Scientist: The target is a CBS domain-containing protein from Hyphomicrobiales, possibly just one domain of it. Its sequence is: MTVASILGRKKNASLISCKPSDSIETIARRLAEHRIGAIFIIDVKDNLVGIVSERDIVRNMASDGAAALTNTASDIMTEDVVTCLPSDTVTMLMGLMTENRVRHIPVVVDGHIEGVVSIGDVVKARIAAAEREAAEMMQYISSGG

The starting design, an 80-residue minibinder, is: EEELKRAFADYVRQGGADEELLRRLVRAFREYMRREGSEESEVGFTVDKAVDFTLRLKREGEVEEVDYDPIDRFADEAFQ

In silico complex, binder last:
């Protein structure tokens, strides 16, 4: 099972992002609105340039106080974003999540983000695969083998 | 284990609407994970159990169609 198969299930609606120029306030609002703990920063050319987490915002506010609200994503983001390829296996993806302590990994091809995969996406894909396998076994048995 | 599966079932049946139940489920699940002393990663253990619980619930007829949004949320929260 590959990352590409997971992306095929998430067509079009999975990408929630902010721009490098977006303020911390905008980012925090987007995080709360979508009930997510981190958001990817994507420039106007669809290049993945960073990630901002709730923790990043909290640390920045603790450091800068009210002035933090004028800081932008580019000011506080982590640029060393863990990514994966469509051809990567789910096992490799889960390894990346474990080693880097991340719950969402962007799928990037030639710098361009193709989508984002999460732990929940892996669970969903594994359940669907198991159900498909069970259905195929039942069909085989019913056909008299 | 069985108690954890039942709590998971209750959470899934509500469509994930009960955040208090989710929070208690996640806490109970983390305690279970620690007690098992798994050598697998927290991510791997969480994924395996979510899959196992869901498939068993469907086989037992306790969940007919699965809304994956609650499962996705459970998995994300449990890893925190």
């Amino acid at each position: 099972m590959t990352v590409a198969s997971i992306l095929g299930r998430k067509k079009n609606a999975s990408l929630i992002s902010c721009k490098p120029s977006d303020s911390i306030e905008t980012i925090a609002r987007r995080l709360a609105e979508h009930r997510i703990g981190a958001i990817f920063i994507i420039d106007v050319k669809d290049n993945l340039v960073g990630i901002v987490s709730e923790r990043d915002i909290v640390r920045n506010m603790a450091s800068d106080g009210a002035a933090a609200l004028t800081n932008t994503a580019s000011d506080i983001m982590t640029e060393d974003v863990v990514t994966c390829l469509p051809s990567d296996t789910v096992t490799m993806l889960m390894g990346l999540m474990t080693e880097n302590r991340v719950r969402h990994i962007p799928v990037v091809v030639d710098g361009h983000i193709e989508g984002v995969v999460s732990i929940g996406d892996v669970v969903k894909a594994r359940i669907a695969a198991a159900e498909r396998e069970a259905a195929e076994m039942m069909q085989y048995i019913s056909s008299g083998g | 284990e069985e108690e954890l599966k039942r709590a998971f079932a209750d959470y899934v049946r509500q469509g994930g609407a009960d955040e208090e139940l989710l929070r208690r489920l996640v806490r109970a699940f983390r305690e279970y994970m620690r007690r098992e002393g798994s050598e697998e990663s927290e991510v791997g253990f969480t994924v395996d159990k979510a899959v196992d619980f869901t498939l068993r619930l469907k086989r037992e007829g306790e969940v007919e169609e699965v809304d994956y949004d609650p499962i996705d949320r459970f998995a994300d929260e449990a890893f925190q």

What is the site like?

Colleague: It is mostly helical, with nonpolar M94, M97, I119, V122, V123 and I127 among charged residues such as R103, K124, R126 and E131. The binder meets it mainly through helices 3 and 4. Residues numbered above 80 are always the target's, and mutations are always the binder's. Every structure, and every gain, loss or tie, is a computed estimate rather than a measurement.

Scientist: The starting design is our first baseline, meaning the best so far. What does E19→V + V43→G + L55→E do?

Colleague: It ranks far worse, with no reliable pose. In the baseline, E19 in helix 2 forms a salt bridge with the target's R35, while in helix 3, V43 rests against M94, M97 and I119, and L55 against A130. Losing the charge or either nonpolar contact could be responsible.

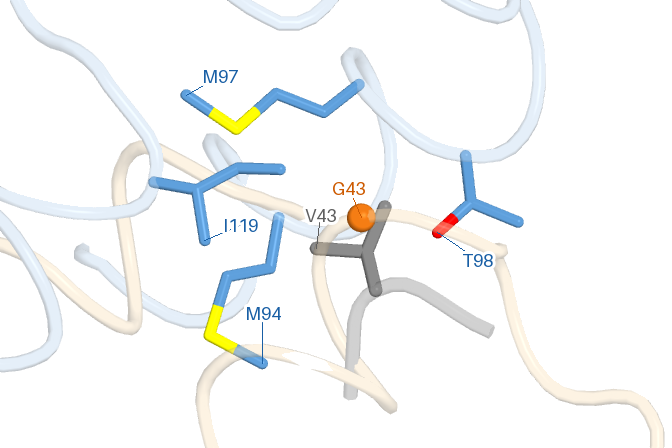
V43→G near target M94, M97, T98 and I119, overlaid on the baseline pose, with the old side chain gray, the new orange and the target blue. In every panel, a dashed line is a polar contact in that particular model; the discussion ignores those that don't recur across predictions.

Scientist: And F79→L, in helix 4?

Colleague: That ranks better and becomes the baseline. Phenylalanine touches R103 and I119, leucine only I119. Binder D76 gains a salt bridge with R103, so the smaller side chain may leave that arginine freer to pair.

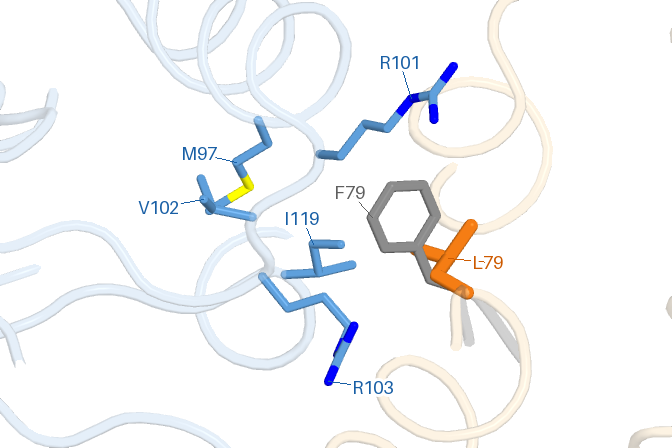
F79→L with target M97, R103 and I119.

Scientist: What about T54→L + R73→Y?

Colleague: The variant ranks far worse, and its placement is uncertain. T54 in helix 3 lies against I127, where leucine may be too large. Tyrosine removes a positive charge in helix 4 near the target's R35, which might seem helpful, but the two effects can't be separated.

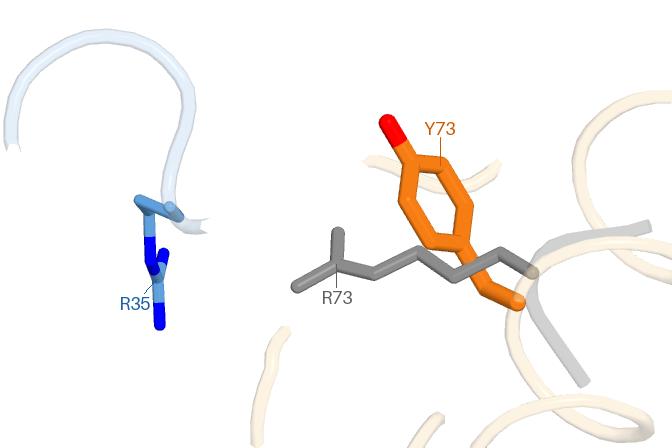
R73→Y near target R35, overlaid on the baseline pose.

Scientist: How does L55→E + D72→E + L79→V fare?

Colleague: Far worse than the baseline. E55 only grazes A130. In helix 4, the longer E72 forms a salt bridge with K124, but gives up aspartate's hydrogen bonds to S118 and the G120 backbone and sits near negative D121. V79 still touches I119, yet the D76–R103 pair is gone. One new salt bridge apparently can't cover those losses.

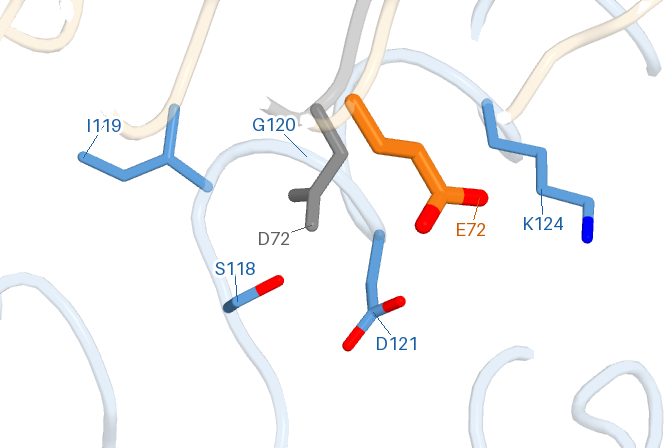
D72→E with target S118, G120, D121 and K124.

Scientist: What happens with V43→A + K58→R?

Colleague: It ranks worse. Valine contacts M94, M97, T98 and I119, whereas alanine keeps M94 and adds a backbone hydrogen bond to T98. R58 in helix 3 retains lysine's salt bridge with E131 but not its packing. Thinner coverage at both positions is a plausible cause.

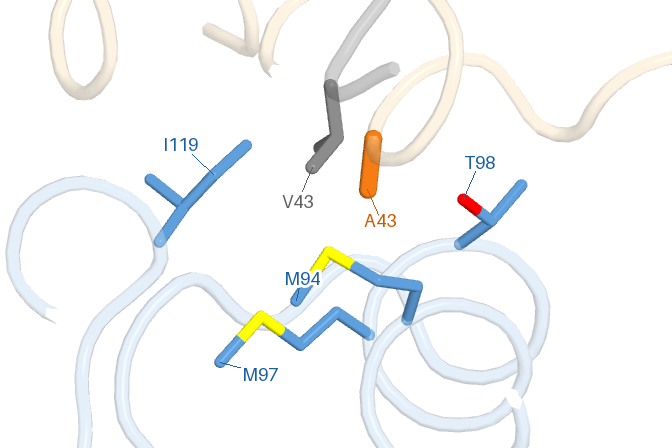
V43→A with target M94, M97, T98 and I119.

Scientist: And S41→A + D48→H + D76→G?

Colleague: This one ranks far worse, without a dependable pose. Loop residue S41 touches T98 in the baseline, and the two aspartates pair with target arginines, D48 with R126 and D76 with R103. Both negative charges disappear, and glycine may also loosen helix 4.

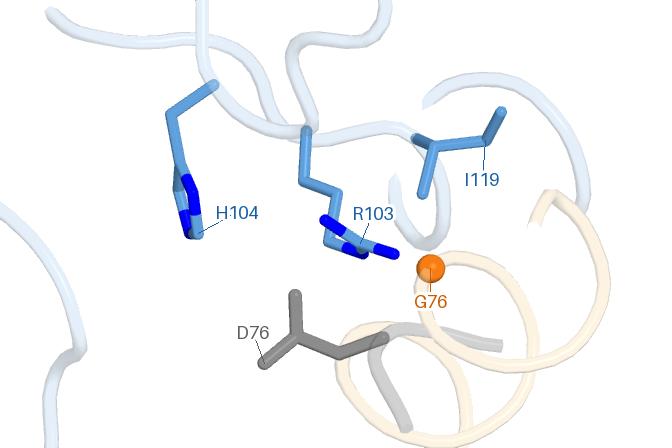
D76→G with target R103, H104 and I119.

Scientist: What does E40→R + T46→Q give?

Colleague: A variant that ranks better, so both mutations carry forward. Loop position 40 has no lasting target contact before or after. In helix 3, glutamine reaches R103 with a hydrogen bond that the shorter threonine lacks. Binder V47 also gains I119, and D69 pairs with K124. Q46 is the more visible change, though neither mutation is tested alone.

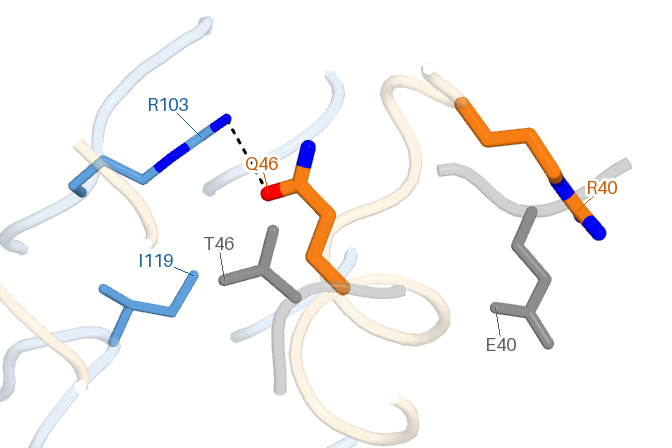
T46→Q and E40→R with target R103 and I119.

Scientist: What about V43→L by itself?

Colleague: The design ranks far worse, and no convincing complex emerges. Valine sits among M94, M97, T98 and I119. Leucine is also nonpolar but is longer and branches farther out, so size or shape probably matters here.

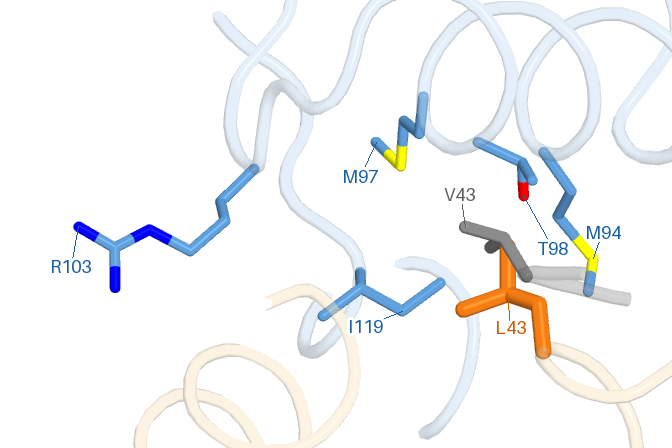
V43→L with target M94, M97, T98 and I119.

Scientist: And V43→T + G44→D + D72→N?

Colleague: That ranks far worse, with the pose unresolved. Threonine keeps valine's shape but adds a hydroxyl. G44 just brushes M94, so aspartate could put a charge against a nonpolar neighbour. Asparagine removes the charge with which D72 now pairs with K124. No single culprit can be named.

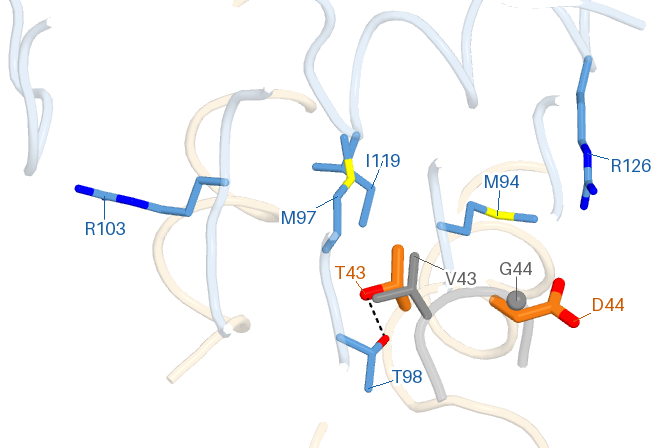
V43→T and G44→D with target M94, M97, T98 and I119.

Scientist: Where does L55→E + Y68→Q + A75→I land?

Colleague: It ranks far worse and finds no clear position on the target. L55 now lies against E131, which a glutamate could repel. In helix 4, glutamine replaces a ring spanning K124, I127, A128 and E131, while isoleucine adds bulk where A75 meets V123. Their separate effects are unknown.

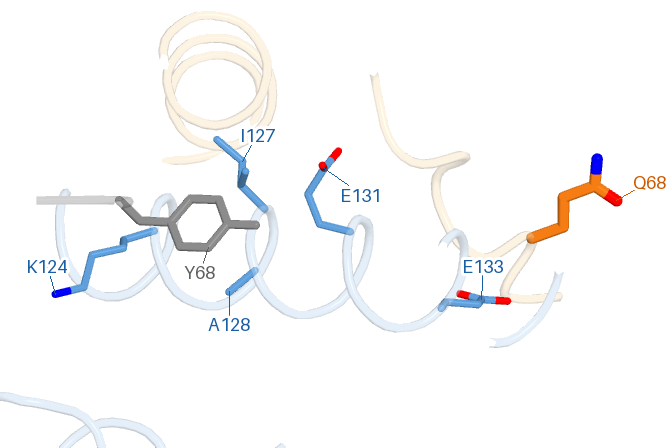
Y68→Q near target K124, I127, A128 and E131, overlaid on the baseline pose.

Scientist: How about L55→S + Y68→F + I71→L?

Colleague: This also ranks far worse, with no trustworthy pose. Serine offers E131 less surface than leucine, phenylalanine drops tyrosine's hydroxyl, and L71 reshapes a helix 4 side chain that touches I127. Two changes look conservative, but the old contacts don't reveal which of the three matters.

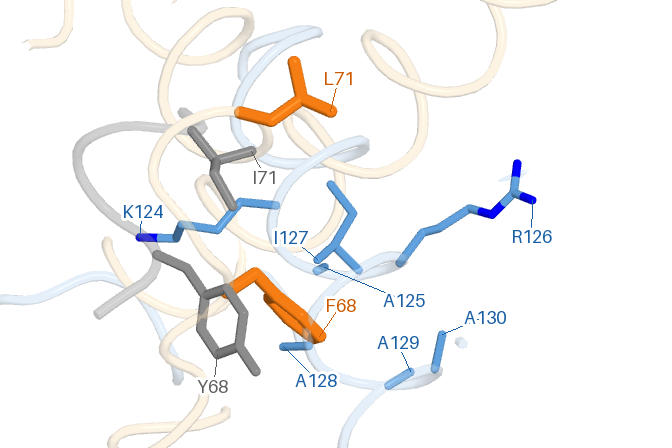
Y68→F and I71→L near target K124, I127 and A128, overlaid on the baseline pose.

Scientist: And Y68→A + I71→L + D76→N?

Colleague: It ranks worse. Alanine keeps only K124 of tyrosine's partners, L71 leaves I127, and N76 loses aspartate's current hydrogen bonds to S118 and the G120 backbone. Binder D69 and D72 both lose their salt bridges with K124, suggesting that helix 4 sits less snugly.

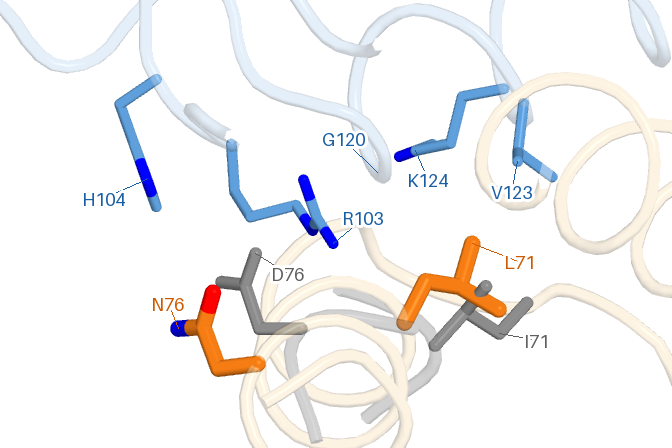
D76→N and I71→L with target R103, H104, G120 and K124, the old binder overlaid on the new pose.

Scientist: What comes of V43→T + L79→F?

Colleague: The pair ranks far worse. T43 keeps M94, M97 and I119 and adds a hydrogen bond to T98, while F79 adds packing against R103. Those local gains don't explain the result, but losses elsewhere may: Q46–R103, D69–K124 and A75–V123 all disappear.

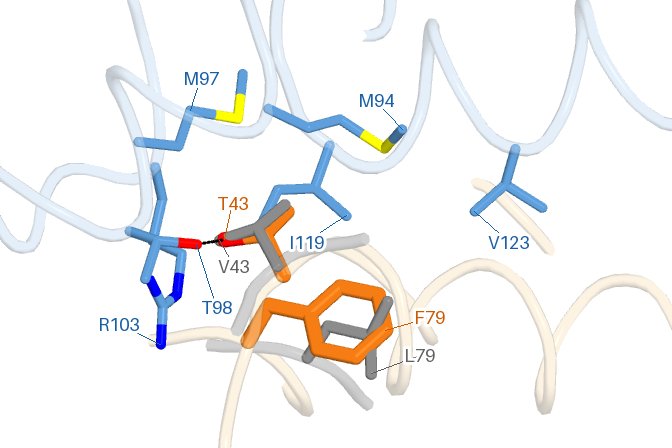
V43→T and L79→F with target M94, M97, T98, R103 and I119.

Scientist: And L79→F alone?

Colleague: That ranks worse. Position 79 keeps its backbone hydrogen bond to R103 but loses I119, and the same contacts of Q46, D69 and A75 vanish. The ring seems to unsettle this baseline, and since the previous variant falls further, T43 appears to add a cost.

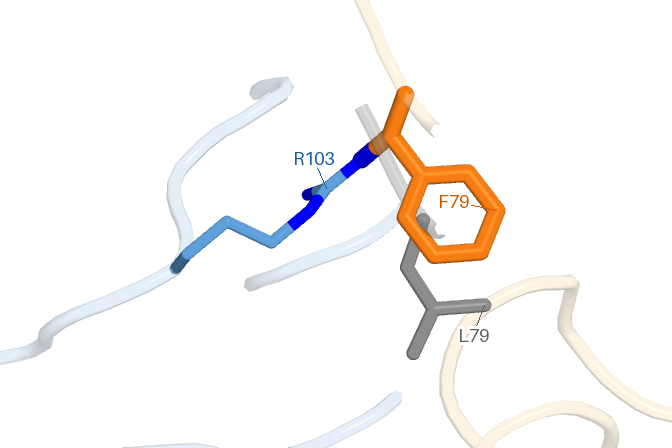
L79→F with target R103, the old binder overlaid on the new pose.

Scientist: What does Q46→E do?

Colleague: It ranks far worse, leaving the pose in doubt. Glutamine hydrogen-bonds to R103, and one might expect glutamate to form a salt bridge there, so that contact doesn't explain it. Perhaps a charge is costly to bury so near nonpolar I119.

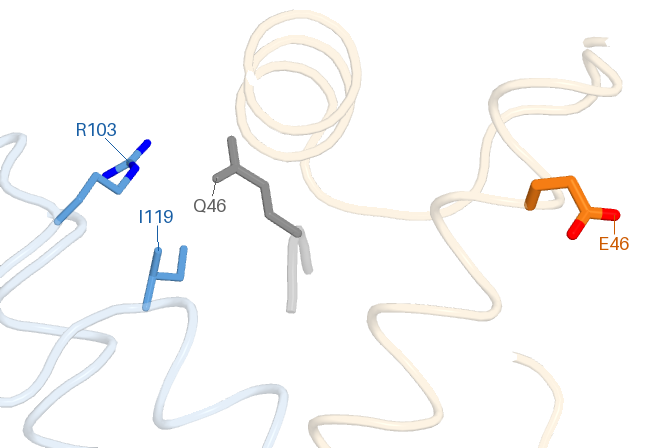
Q46→E near target R103 and I119, overlaid on the baseline pose.

Scientist: And V43→T + A75→I + L79→F?

Colleague: This ranks better, and all three enter the baseline. Where alanine touches just V123, I75 reaches G120, V123, K124 and I127. F79 now lies over I119, G120 and V123. T43 keeps its nonpolar neighbours and hydrogen-bonds to both the side chain and backbone of T98, while Q46 trades R103 for I119.

Without A75→I, the other two rank far worse, so isoleucine makes the difference in this setting, probably by filling space and reseating helix 4. It doesn't rescue the earlier variant carrying E55 and Q68.

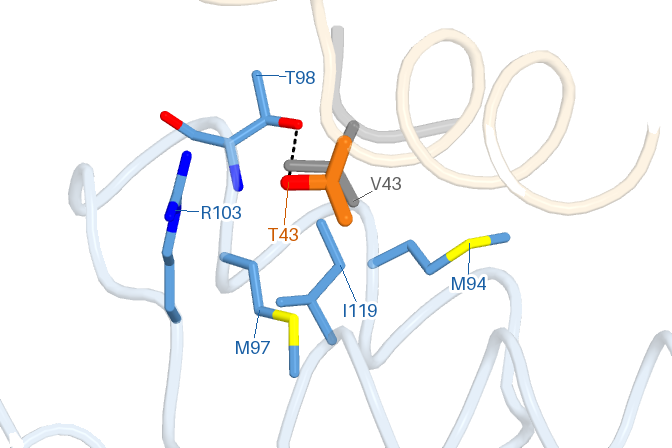
V43→T with target M94, M97, T98 and I119.

Scientist: What about D48→N + V51→F + R59→K?

Colleague: The variant ranks far worse and has no settled pose. All three are in helix 3. Asparagine removes the charge that pairs with R126, and phenylalanine may crowd V123 and I127, where valine fits. R59 hardly reaches E131, making that swap a less likely cause.

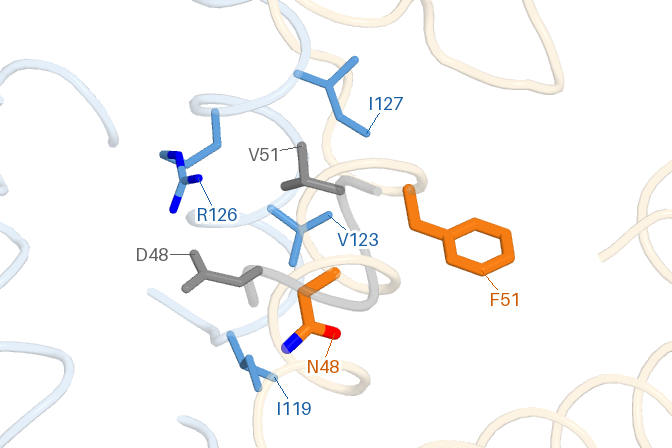
V51→F and D48→N near target V123, R126 and I127, overlaid on the baseline pose.

Scientist: And V47→F?

Colleague: It ranks far worse. The ring keeps valine's contacts with M94, I119, V122 and V123 but loses R126. Nearby, binder E42 loses T98, and T43 loses M97 and its backbone hydrogen bond to T98. The bulk probably pries the start of helix 3 away.

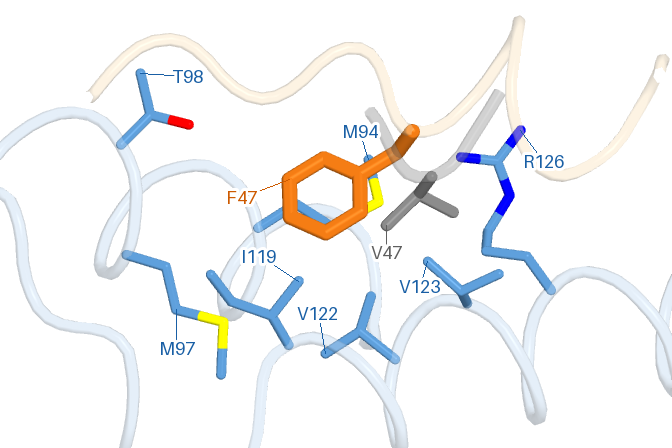
V47→F with target M94, I119, V122, V123 and R126.

Scientist: Which design is best overall?

Colleague: The one with E40→R + V43→T + T46→Q + A75→I, and with position 79 back to phenylalanine. It ranks far better than the start and has a confidently predicted interface, though real binding is unknown. Its sequence is: EEELKRAFADYVRQGGADEELLRRLVRAFREYMRREGSERSETGFQVDKAVDFTLRLKREGEVEEVDYDPIDRFIDEAFQ

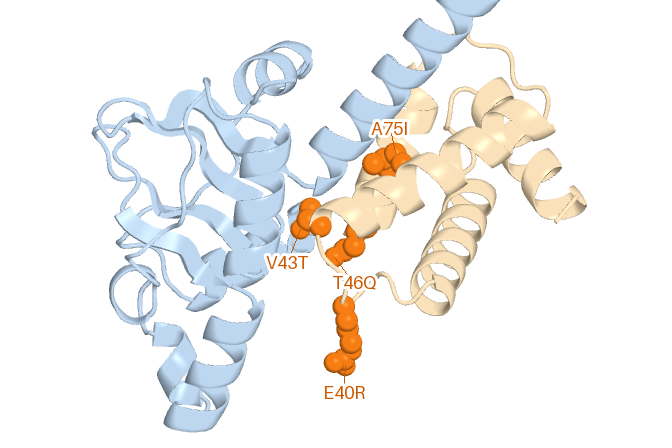
The final complex, with the target pale blue, the binder pale orange and side chains that differ from the start as orange spheres.

Scientist: So what does this target want from a binder?

Colleague: The predictions favor compact, branched side chains on helix 3: valine at 43, or threonine alongside I75 and F79, against M94, M97 and T98, then V47 and V51 along I119, V123 and I127. Position 46 prefers neutral glutamine to glutamate. Helix 4 supplies the bulk, with Y68 on I127 and E131, and I75 and F79 around G120 and V123. Without I75, leucine does better at 79.

Around that core, the best model pairs binder D48 with R126, K58 with E131, D76 with K124, and D69 and E77 with the target's K11 and R35, although none of these pairs is tested alone. The clearest things to avoid are leucine at 43, phenylalanine at 47 and glutamate at 46. Variants that make L55 polar, replace Y68 or neutralize the interface aspartates also rank worse, but always with other mutations sharing the blame.